# Reading a phage tail-fibre interface, one mutation at a time

The target is a repeat domain from Stf, the side tail fibre protein of bacteriophage lambda; side tail fibres help the phage attach to its bacterial host. The binder is an antibody Fv, a pair of variable domains called VH and VL. Each domain carries three binding loops, the CDRs, on a supporting framework. All residues are numbered sequentially along each chain as shown.

Target (Stf repeat domain): MATGLSSYLANAFLNSVGNATAFSVSTAYVKLHIGDPGANGTTNPATETTRKAVSFGAAGSGSMANDADVTWTTIAGSEDATYFTAWDASTAGNFLFSGTISGNAYTAGDTYKIPSASLTVALTLAS

Starting binder (VH and VL): VH: EVQLQQSGPELVQPGASVKISCKTSGYTFTKLLIHWVKQSHGKSLEWIGGIYGGNGVTSYKQSFKDKATLTVDKSSSTAYMELNSLTSEDSAVYYCATDEGEYWGQGTLVTVSA VL: DILLTQSPAILSVSPGERVSFSCRASQSISRVLHWFQQRINGSPRLLIEYAKYLKSGIPSRFSGSGSGTDFTLTINSVESEDIADYYCQQQYDLPLTFGSGTKLEIK

A model of the two together, with the target as the first chain:
């Protein structure tokens, strides 16, 4: 398995270029995972079931990162989540992309924060 | 669509206890985090605590730790809040809500009469 | 505890006017601030999450901005159905806290 763009998002990008089909996401939501989320974004979920809205800074050099902290004020489980998935809705919705994060182990009931600049996504540029 | 249906209004005497229910539908209960919020007449909202439907992990505002007890029943997809040792200061509308407040129950009026 | 100070306590405006609601936090809460509307005898209704993201089904005349300690909810052109109390709420640290509210009245 490898992290990266979902087929849904990759096809949406290609269609916006090749088939003049506009694409945008109003709000992205992050879900925690304890292992690679797989092609559908559903594998290895963390015990924490809620998705949190994420704000991204401007893209530059084919990359962007969250520009604000992402917070779970009462984390559901005691684990070390080192992967994430991004979704276009807080429940259900479409899987957009996955990545890794530097995790810190947490205990159920803790307030857990992912700092700004920790959730990144990038595309390979021509060189 | 997530819906939260709360139990009806309660008129109780000082010193009694009350247990308010919050029945959920339209989403997997074990994936929900349910918050409880107090609103005294004409006043702002005050967070009491939260509980996960799946594993029952809780958090409480310190001032409510000895007043409120949050529980869940997964088989009925229902969250509960029990308030003990009621006084007139506990008279309020109590809400349940999902995380970030996307969905709210209709509220349960609790009136503590002398 | 993070204190949210809303000002003013009451806004009284004419239909069609632009109105802004202020919420100030006692410490930085990044963008983890939500705005709610509560009509008389109603439950709170989420309008804006994370300072700026408009929830589905909320009219586009509503918008939000701010980060850190200063946050603003704006109604571009007030309508009579907007008569309500408006609350900000932070979810940055426990305990979760709400502002004291701003009542919107229409002249």
């Amino acid at each position: 398995m490898a992290t990266g763009l979902s087929s849904y998002l990759a096809n949406a990008f290609l269609n916006s270029v090749g088939n003049a089909t506009a694409f945008s996401v109003s709000t992205a939501y992050v879900k925690l995972h304890i292992g690679d989320p797989g092609a559908n974004g559903t594998t290895n979920p963390a015990t924490e079931t809620t998705r949190k809205a994420v704000s991204f800074g401007a893209a530059g050099s084919g990359s962007m990162a969250n520009d604000a902290d992402v917070t779970w004020t009462t984390i559901a489980g005691s684990e070390d989540a080192t992967y994430f998935t991004a979704w276009d809705a807080s429940t259900a919705g479409n899987f957009l992309f996955s990545g890794t994060i530097s995790g810190n182990a947490y205990t159920a009931g803790d307030t857990y924060k992912i700092p700004s600049a920790s959730l990144t996504v990038a595309l390979t540029l021509a060189s | 669509e997530v819906q939260l249906q709360q139990s009806g209004p309660e008129l109780v005497q000082p010193g009694a206890s009350v247990k308010i229910s919050c029945k959920t539908s339209g989403y997997t209960f074990t994936k929900l985090l349910i918050h409880w919020v107090k609103q005294s007449h004409g006043k702002s909202l005050e967070w009491i605590g939260g509980i996960y439907g799946g594993n029952g992990v809780t958090s409480y505002k310190q001032s409510f730790k000895d007043k409120a007890t949050l529980t869940v029943d997964k088989s009925s997809s229902t969250a509960y809040m029990e308030l003990n040792s009621l006084t007139s200061e506990d008279s309020a509308v109590y809400y349940c809500a999902t995380d970030e407040g996307e969905y709210w129950g209709q509220g349960t009026l609790v009136t503590v009469s002398a | 505890d993070i204190l949210l100070t809303q000002s003013p306590a009451i806004l009284s405006v004419s239909p069609g006017e632009r109105v802004s609601f202020s919420c100030r936090a006692s410490q930085s809460i990044s963008r983890v601030l939500h705005w709610f509307q509560q009509r008389i005898n109603g439950s709170p209704r989420l309008l804006i999450e994370y300072a700026k993201y408009l929830k589905s089904g909320i009219p586009s005349r509503f918008s939000g901005s701010g980060s850190g300690t200063d946050f603003t909810l704006t109604i571009n052109s007030v309508e009579s159905e907007d008569i309500a109390d408006y609350y900000c709420q932070q979810q940055y640290d426990l305990p979760l806290t709400f502002g004291s509210g701003t009542k919107l009245e229409i002249k």

The site combines strands and loops. In the starting model, VH covered target residues Glu48, Thr49, Lys52, Thr74 and Ala76, with Thr91 and Ala108 at the edges. VL covered Thr27, Tyr29, the stretch from Ala53 to Ser55, Asp67 to Asp69, Thr73 and Lys113. It is a surface of small side chains and threonines, dotted with acidic and basic residues.

Every structure here, and every change in binding, was computed by a structure prediction model judging each variant's interface; nothing was measured. Each design was compared with the best one so far, called the reference.

## 1. Tyrosine at VL Ser30

This design put tyrosine in place of Ser30 in VL, in the first CDR. The predicted effect was strongly negative, and the reference stayed as it was. Ser30 had used its side chain to hydrogen bond to the backbone of the target's Asp69. With Tyr30 the model could not settle on a trustworthy placement, so there were no new contacts to read. A likely reason is size: tyrosine is far bulkier than serine and may not fit so close to the target.

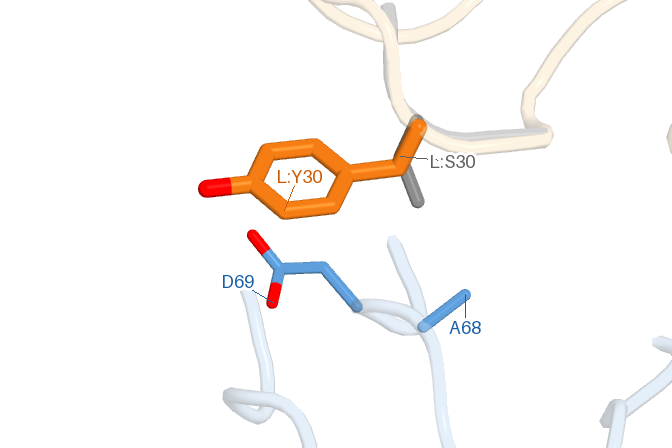
Tyrosine in place of VL Ser30, with the old side chain in gray, the new one in orange and the target's Ala68 and Asp69 in blue. Here and below, any dashes link polar atoms that lie close in one sampled model; the text goes by what most predictions agree on, which may be fewer bonds.

## 2. Tyrosine at VH Thr58

Here tyrosine took the place of Thr58 in VH, in the second CDR. The predicted effect was close to neutral, and the reference was kept. Thr58 had only grazed the target's Thr74. Tyr58 did little more, brushing Thr74 and Gly109, while the neighbouring VH Val57 gained packing against the target's Ala76. The larger aromatic side chain probably changed little because it found no firm contact of its own.

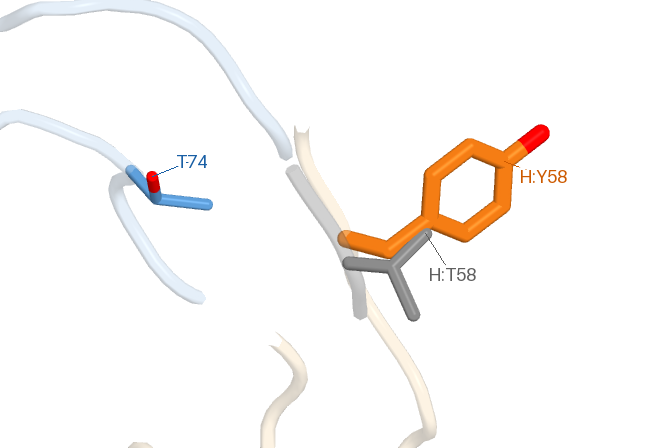
Tyrosine in place of VH Thr58, beside the target's Thr74.

## 3. Three mutations in VL: Glu49, Tyr50 and Tyr92

This design placed tryptophan at Glu49, a framework position next to the second CDR, aspartate at Tyr50 in that CDR, and asparagine at Tyr92 in the third. It ranked worse than the reference, which was retained.

The binder also sat differently on the target. Glu49 had hydrogen bonded to the target's Tyr29; Trp49 packed on Ala89 instead. Tyr50 had packed on Ala53, whereas Asp50 hydrogen bonded to Tyr29 and to both the side chain and backbone of Ser90. Tyr92 had hydrogen bonded to Asp69, packed on Asp69 and Lys113, and bonded to Lys113 through its own backbone. Asn92 made only backbone hydrogen bonds, to Thr50 and Lys52. Losing tyrosine's broad ring at position 92 may have contributed, but the three mutations cannot be separated.

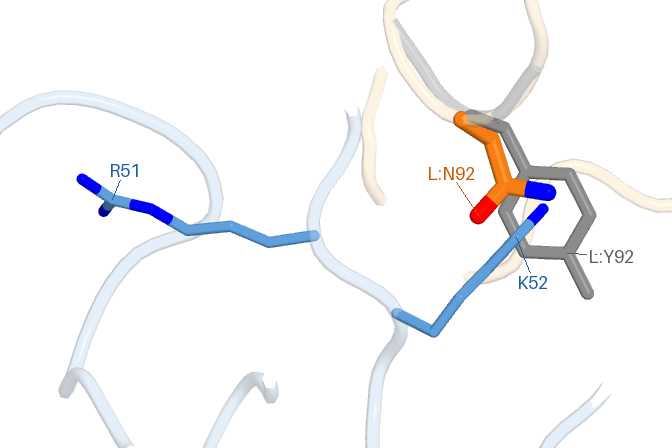
Asparagine in place of VL Tyr92, with the old binder laid onto the new pose and the target's Arg51 and Lys52 drawn.

## 4. Glutamine at VL Glu49

In this design glutamine replaced Glu49 of VL, a single mutation at the framework position. It ranked far worse, leaving the reference unchanged. Glu49 had hydrogen bonded to the target's Tyr29, and Gln49 could not be placed reliably. Glutamine is about the same size and can also hydrogen bond, so that one contact does not explain the drop. The clear chemical difference is the lost negative charge, which may matter in a way the contacts do not show.

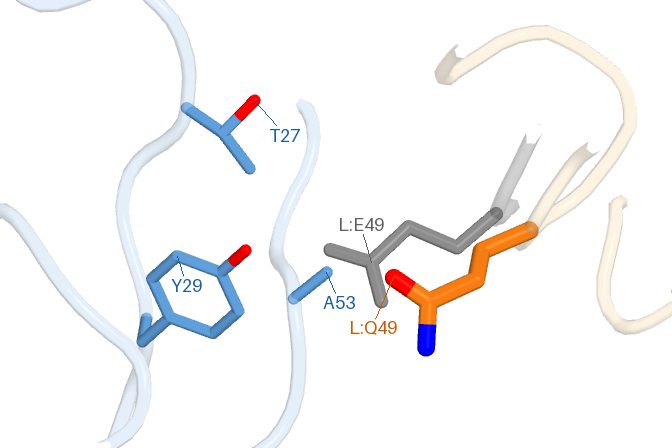
Glutamine in place of VL Glu49, near the target's Thr27, Tyr29 and Ala53.

## 5. Mutations at VH Lys31 and Leu33, and VL Tyr53

This design combined glutamate in place of Lys31 and tyrosine in place of Leu33, both in the first CDR of VH, with phenylalanine in place of Tyr53 in the second CDR of VL. The predicted effect was positive, and the design became the new reference.

Glu31 kept what Lys31 had: packing on the target's Thr49 and a hydrogen bond to it from the binder's backbone. Leu33 had made no steady contact, whereas Tyr33 hydrogen bonded to Glu48 and to the backbone of Thr74 and Ala76, and packed on Thr74. Phe53 gave up tyrosine's hydrogen bond to the backbone of Val54 but still packed on Thr27, Ala53 and Ser55, and now on Val54 too.

Nearby, VH Tyr52 exchanged its contacts with Glu48 and Thr74 for hydrogen bonds to Thr49 and the backbone of Thr47. Tyr33's new polar and aromatic contacts are a plausible source of the gain, though no single mutation can be credited.

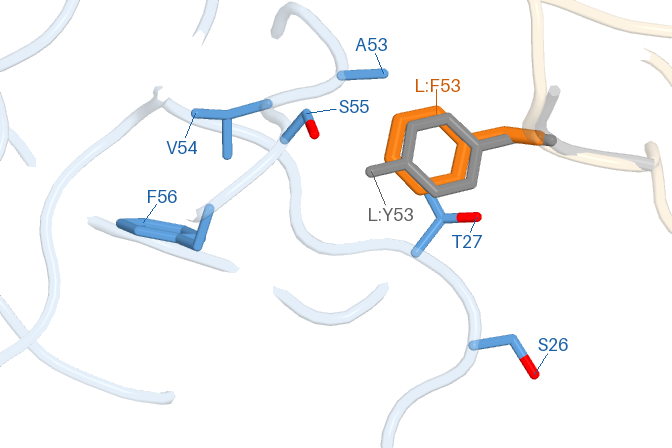
Phenylalanine in place of VL Tyr53, surrounded by the target's Ser26, Thr27, Ala53, Val54, Ser55 and Phe56.

## 6. Mutations at VH Glu102 and VL Asp93

Two third-CDR positions changed here: glycine replaced Glu102 in VH, and tyrosine replaced Asp93 in VL. The design ranked far worse, so the reference stood. Glu102 had merely skimmed the target's Ser90, while Asp93 had formed a salt bridge with the target's Lys113. Neither new residue was confidently positioned. Tyrosine carries no negative charge to pair with that lysine, which may be part of the reason, but the two mutations were not tested apart.

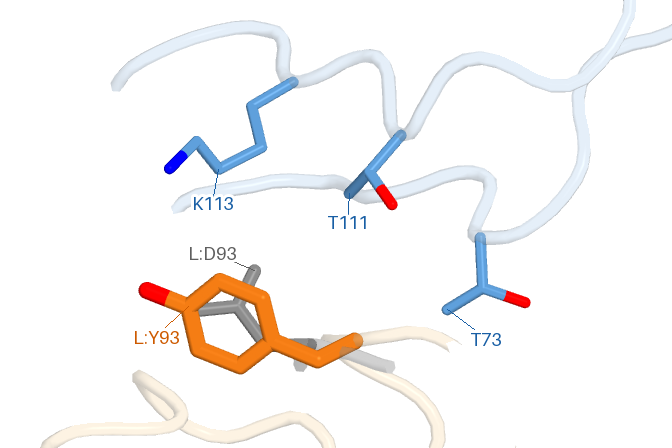
Tyrosine in place of VL Asp93, near the target's Thr73, Thr111 and Lys113.

## 7. Lysine at VH Tyr52

This design put lysine in place of Tyr52 in the second CDR of VH. The predicted effect was strongly negative, and the reference remained in place.

Tyr52 had hydrogen bonded to the target's Thr49 and the backbone of Thr47, and packed on Ala76. Lys52 formed a salt bridge with the target's Glu48, hydrogen bonded to the backbone of Thr74 and packed on Thr74. VL Tyr50 and VL Lys52 also gained polar contacts. Against this, VH Tyr33 lost its hydrogen bonds to the backbone of Thr74 and Ala76. That loss may have counted, but the contacts do not account for so large a drop.

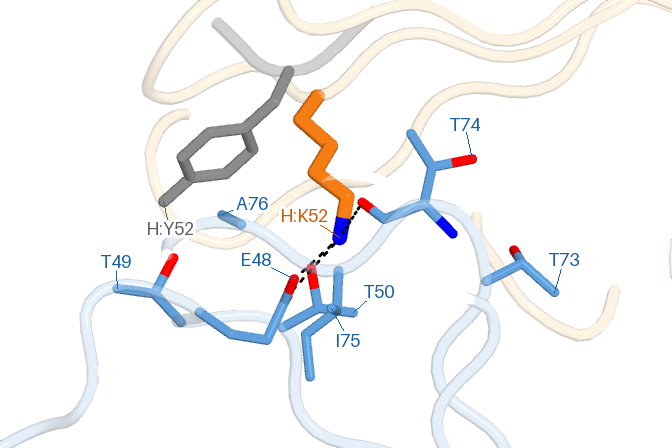
Lysine in place of VH Tyr52, among the target's Glu48, Thr49, Thr50, Thr73, Thr74, Ile75 and Ala76.

## 8. Mutations at VH Glu31, VL Gln91 and VL Leu96

Tyrosine replaced Glu31 in the first CDR of VH, while in the third CDR of VL lysine replaced Gln91 and tyrosine replaced Leu96. This design ranked far worse, and the reference was unchanged. Glu31 had packed on the target's Thr49 and hydrogen bonded to it through its backbone. Gln91 had lightly touched Lys52, Thr71 and Thr73, and Leu96 had packed on Thr73. None of the replacements settled into a dependable position. A lysine at 91 would bring positive charge near the target's own Lys52, one possible problem among three untangled changes.

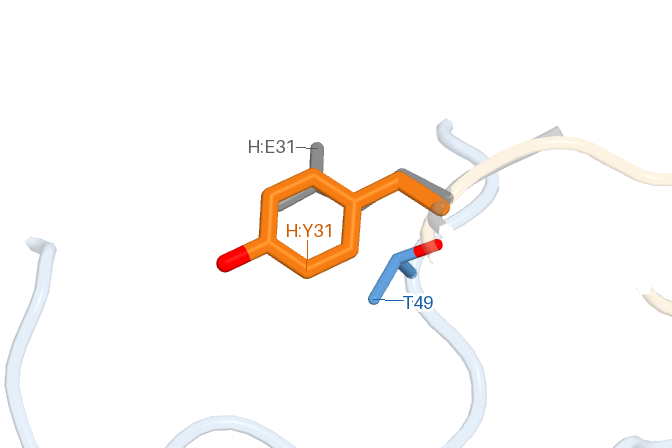
Tyrosine in place of VH Glu31, laid onto the earlier design's pose beside the target's Thr49.

## 9. Tryptophan at VL Phe53

Here tryptophan stood in place of Phe53 in the second CDR of VL. It ranked far worse than the reference, which was kept. Phe53 had packed on the target's Thr27, Ala53, Val54 and Ser55, while the model gave no secure position for Trp53. Both side chains are aromatic, so the likelier difference is size: tryptophan may be too large for this spot.

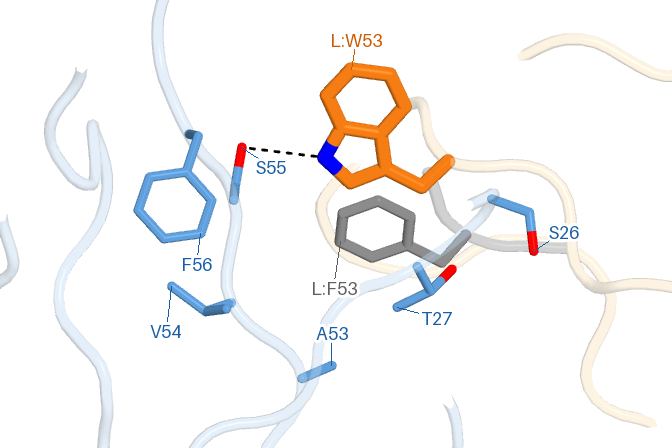
Tryptophan in place of VL Phe53, near the target's Ser26, Thr27, Ala53, Val54, Ser55 and Phe56.

## 10. Mutations at VL Tyr92 and Leu94

This design put threonine in place of Tyr92 and tyrosine in place of Leu94, both in the third CDR of VL. The predicted effect was strongly negative, and the reference did not change. Tyr92 had hydrogen bonded to the target's Asp69, packed on Asp69 and Lys113, and reached Lys113 with a backbone hydrogen bond. Leu94 had packed on Thr73. Neither replacement could be located with confidence. Threonine is too small to replace tyrosine's ring, a probable factor, although Tyr94 may share the blame.

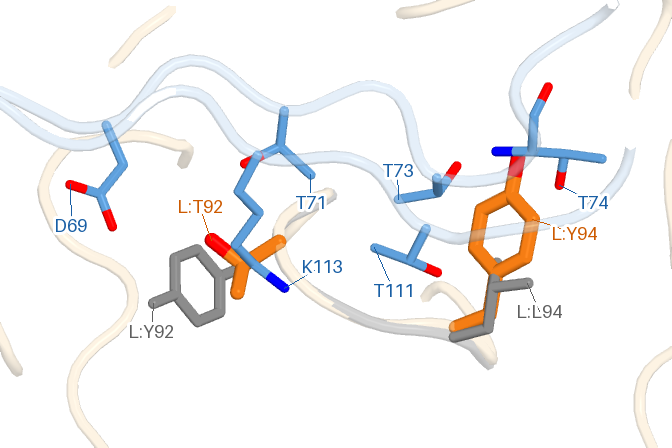
Threonine in place of VL Tyr92 and tyrosine in place of VL Leu94, laid onto the earlier design's pose with the target's Asp69, Thr71, Thr73, Thr74, Thr111 and Lys113.

## 11. Mutations at VH Tyr33, Asp99 and Glu100

Three VH positions changed together: lysine replaced Tyr33 in the first CDR, and histidine replaced Asp99 and arginine replaced Glu100 in the third. The design ranked far worse, and the reference held. Asp99 and Glu100 had both formed salt bridges with the target's Lys52, and Asp99 had also packed on Thr50. Tyr33 had contacted Glu48, Thr74 and Ala76. The new side chains had no reliable placement. Removing two negative charges facing a lysine, and adding a positive one, probably hurt, but the share due to each mutation is unknown.

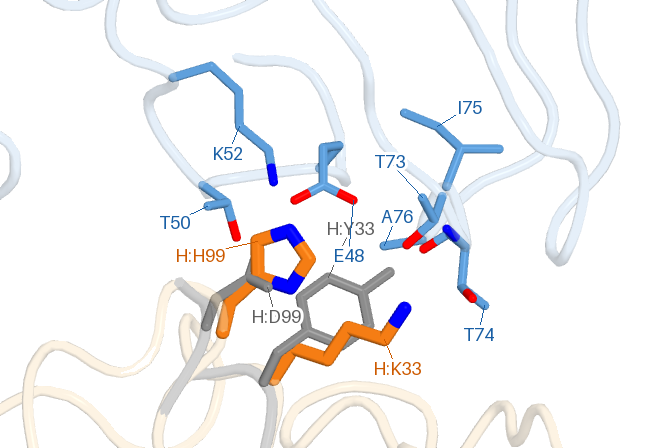
Lysine in place of VH Tyr33 and histidine in place of VH Asp99, laid onto the earlier design's pose with the target's Glu48, Thr50, Lys52, Thr73, Thr74, Ile75 and Ala76.

## 12. Isoleucine at VH Gly54

In this design isoleucine took the place of Gly54 in the second CDR of VH. It ranked better and became the new reference. Gly54 had made no steady contact; Ile54 packed on the target's Thr47. VH Tyr52 regained its contacts with Glu48 and its hydrogen bond to the backbone of Thr74, while Tyr33 lost its hydrogen bonds to the backbone of Thr74 and Ala76. As the only mutation, isoleucine earns the predicted gain, perhaps because it offered a nonpolar side chain where glycine had none.

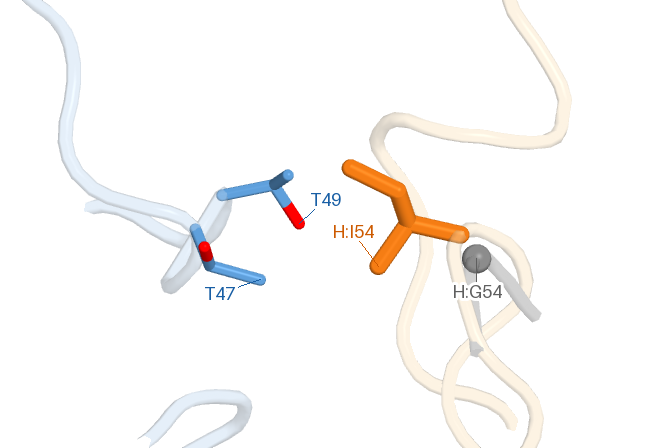
Isoleucine in place of VH Gly54, near the target's Thr47 and Thr49.

## 13. Mutations at VH Ile54 and VL Leu94

This design returned glycine to position 54 of VH, in place of Ile54, and put threonine in place of Leu94 in the third CDR of VL. It ranked worse, so the reference was retained. Gly54 again lacked a steady contact, while Thr94 still packed on the target's Thr73, as Leu94 had. Contacts with Glu48 and the backbone of Thr74 passed from VH Tyr52 to Tyr33. Losing isoleucine's nonpolar bulk fits the previous comparison; whether threonine also cost something is unclear.

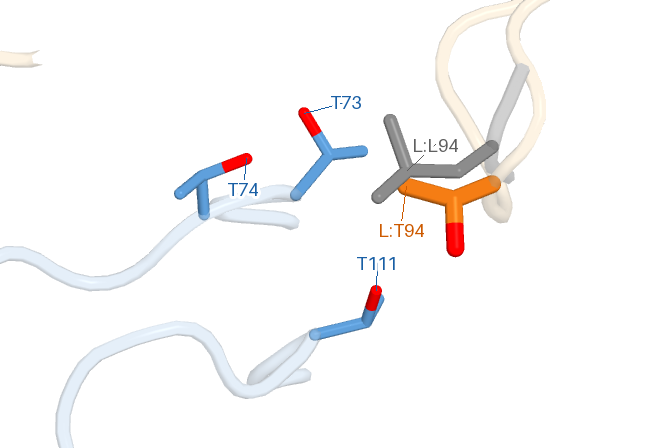
Threonine in place of VL Leu94, near the target's Thr73, Thr74 and Thr111.

## 14. Mutations at VH Glu31 and Tyr52

Here proline replaced Glu31 in the first CDR of VH, and alanine replaced Tyr52 in the second. The predicted effect was strongly negative, and the reference stayed put. Glu31 had packed on the target's Thr49 and bonded to it through its backbone; Pro31 only grazed Thr49 and Thr50. Tyr52 had hydrogen bonded to Glu48 and the backbone of Thr74, and packed across Glu48, Thr74, Ile75 and Ala76. Ala52 scarcely met Ala76. Small, nonpolar alanine could not replace those contacts, a likely cause, though proline's part was not isolated.

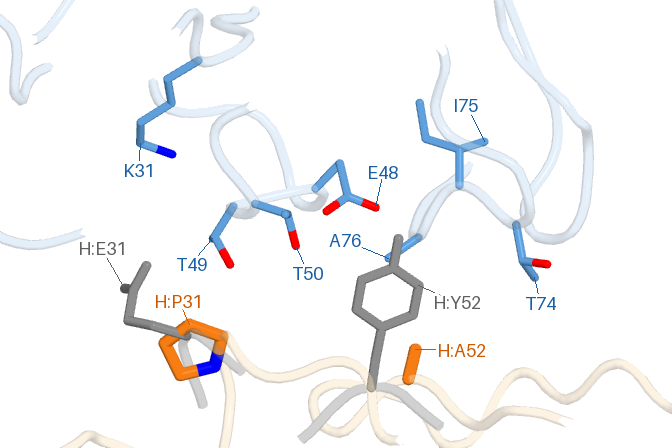
Alanine in place of VH Tyr52 and proline in place of VH Glu31, with the target's Lys31, Glu48, Thr49, Thr50, Thr74, Ile75 and Ala76.

## 15. Mutations at VH Tyr33 and Tyr52

This design put histidine in place of Tyr33 and lysine in place of Tyr52, in the first and second CDRs of VH. The predicted effect was positive, and it became the new reference.

By now Tyr33 only lightly touched the target, and His33 did much the same. Lys52 replaced tyrosine's contacts with a salt bridge to the target's Glu48, hydrogen bonds to the backbone of Thr73 and Thr74, and packing on Ala76. VH Glu31 exchanged its contacts with Thr49 for a hydrogen bond to Thr91, and VH Thr30 supplied a backbone hydrogen bond to Thr49.

The opposite charges of Lys52 and Glu48 may have helped. Yet the same lysine had fared far worse alongside Tyr33 and Gly54, so its value seems to depend on its neighbours, and the contacts do not show which one mattered.

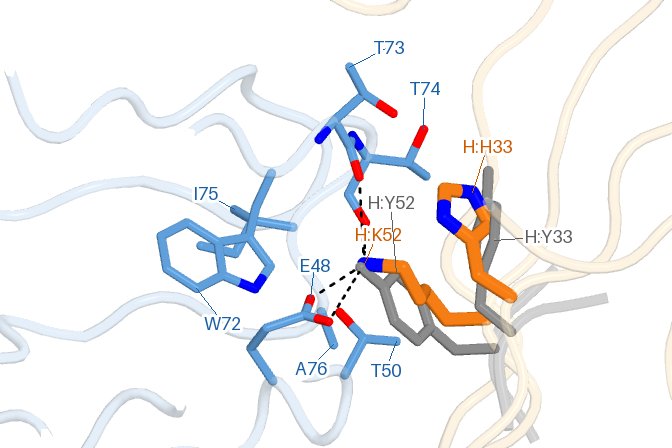
Lysine in place of VH Tyr52 and histidine in place of VH Tyr33, with the target's Glu48, Thr50, Trp72, Thr73, Thr74, Ile75 and Ala76.

## The final design

The last design was the overall best, ranking far better than the start by prediction. It carried glutamate at VH 31, histidine at VH 33, lysine at VH 52, isoleucine at VH 54 and phenylalanine at VL 53.

Final binder (VH and VL): VH: EVQLQQSGPELVQPGASVKISCKTSGYTFTELHIHWVKQSHGKSLEWIGGIKGINGVTSYKQSFKDKATLTVDKSSSTAYMELNSLTSEDSAVYYCATDEGEYWGQGTLVTVSA VL: DILLTQSPAILSVSPGERVSFSCRASQSISRVLHWFQQRINGSPRLLIEYAKFLKSGIPSRFSGSGSGTDFTLTINSVESEDIADYYCQQQYDLPLTFGSGTKLEIK

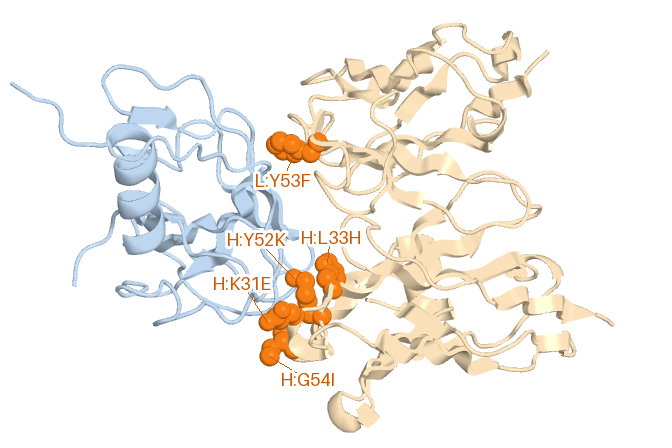
The whole final complex, with the target in pale blue, the binder in pale orange and the side chains that differ from the start as orange spheres.

## What this target wants from a binder

The predictions favored charge matched to charge. Acidic residues at VH 99 and 100 faced the target's Lys52, and VL Asp93 faced Lys113; every design that removed these acids ranked far worse, though always alongside other mutations. VL Glu49 also looked worth keeping, since even glutamine was strongly disfavored, for reasons the contacts leave open.

In VL, position 53 favored an aromatic side chain of moderate size: phenylalanine sat in the best design, and tryptophan was strongly disfavored. Position 92 favored tyrosine, which met both Asp69 and Lys113, although its replacements were never tested alone. Position 30 favored small serine over tyrosine.

In VH, position 54 favored nonpolar isoleucine over glycine, the clearest gain from a single mutation. Position 52 needed a side chain that could reach Glu48 and Thr74. Tyrosine served, and lysine served only in the right company, so it is best judged together with positions 33 and 54. Glutamate at 31 was part of the best design, while tyrosine and proline there appeared only in designs that ranked far worse. Position 58 seemed to matter little.

What to avoid, on these predictions, is extra bulk at VL 30 or 53, and the loss of acidic side chains that face the target's lysines.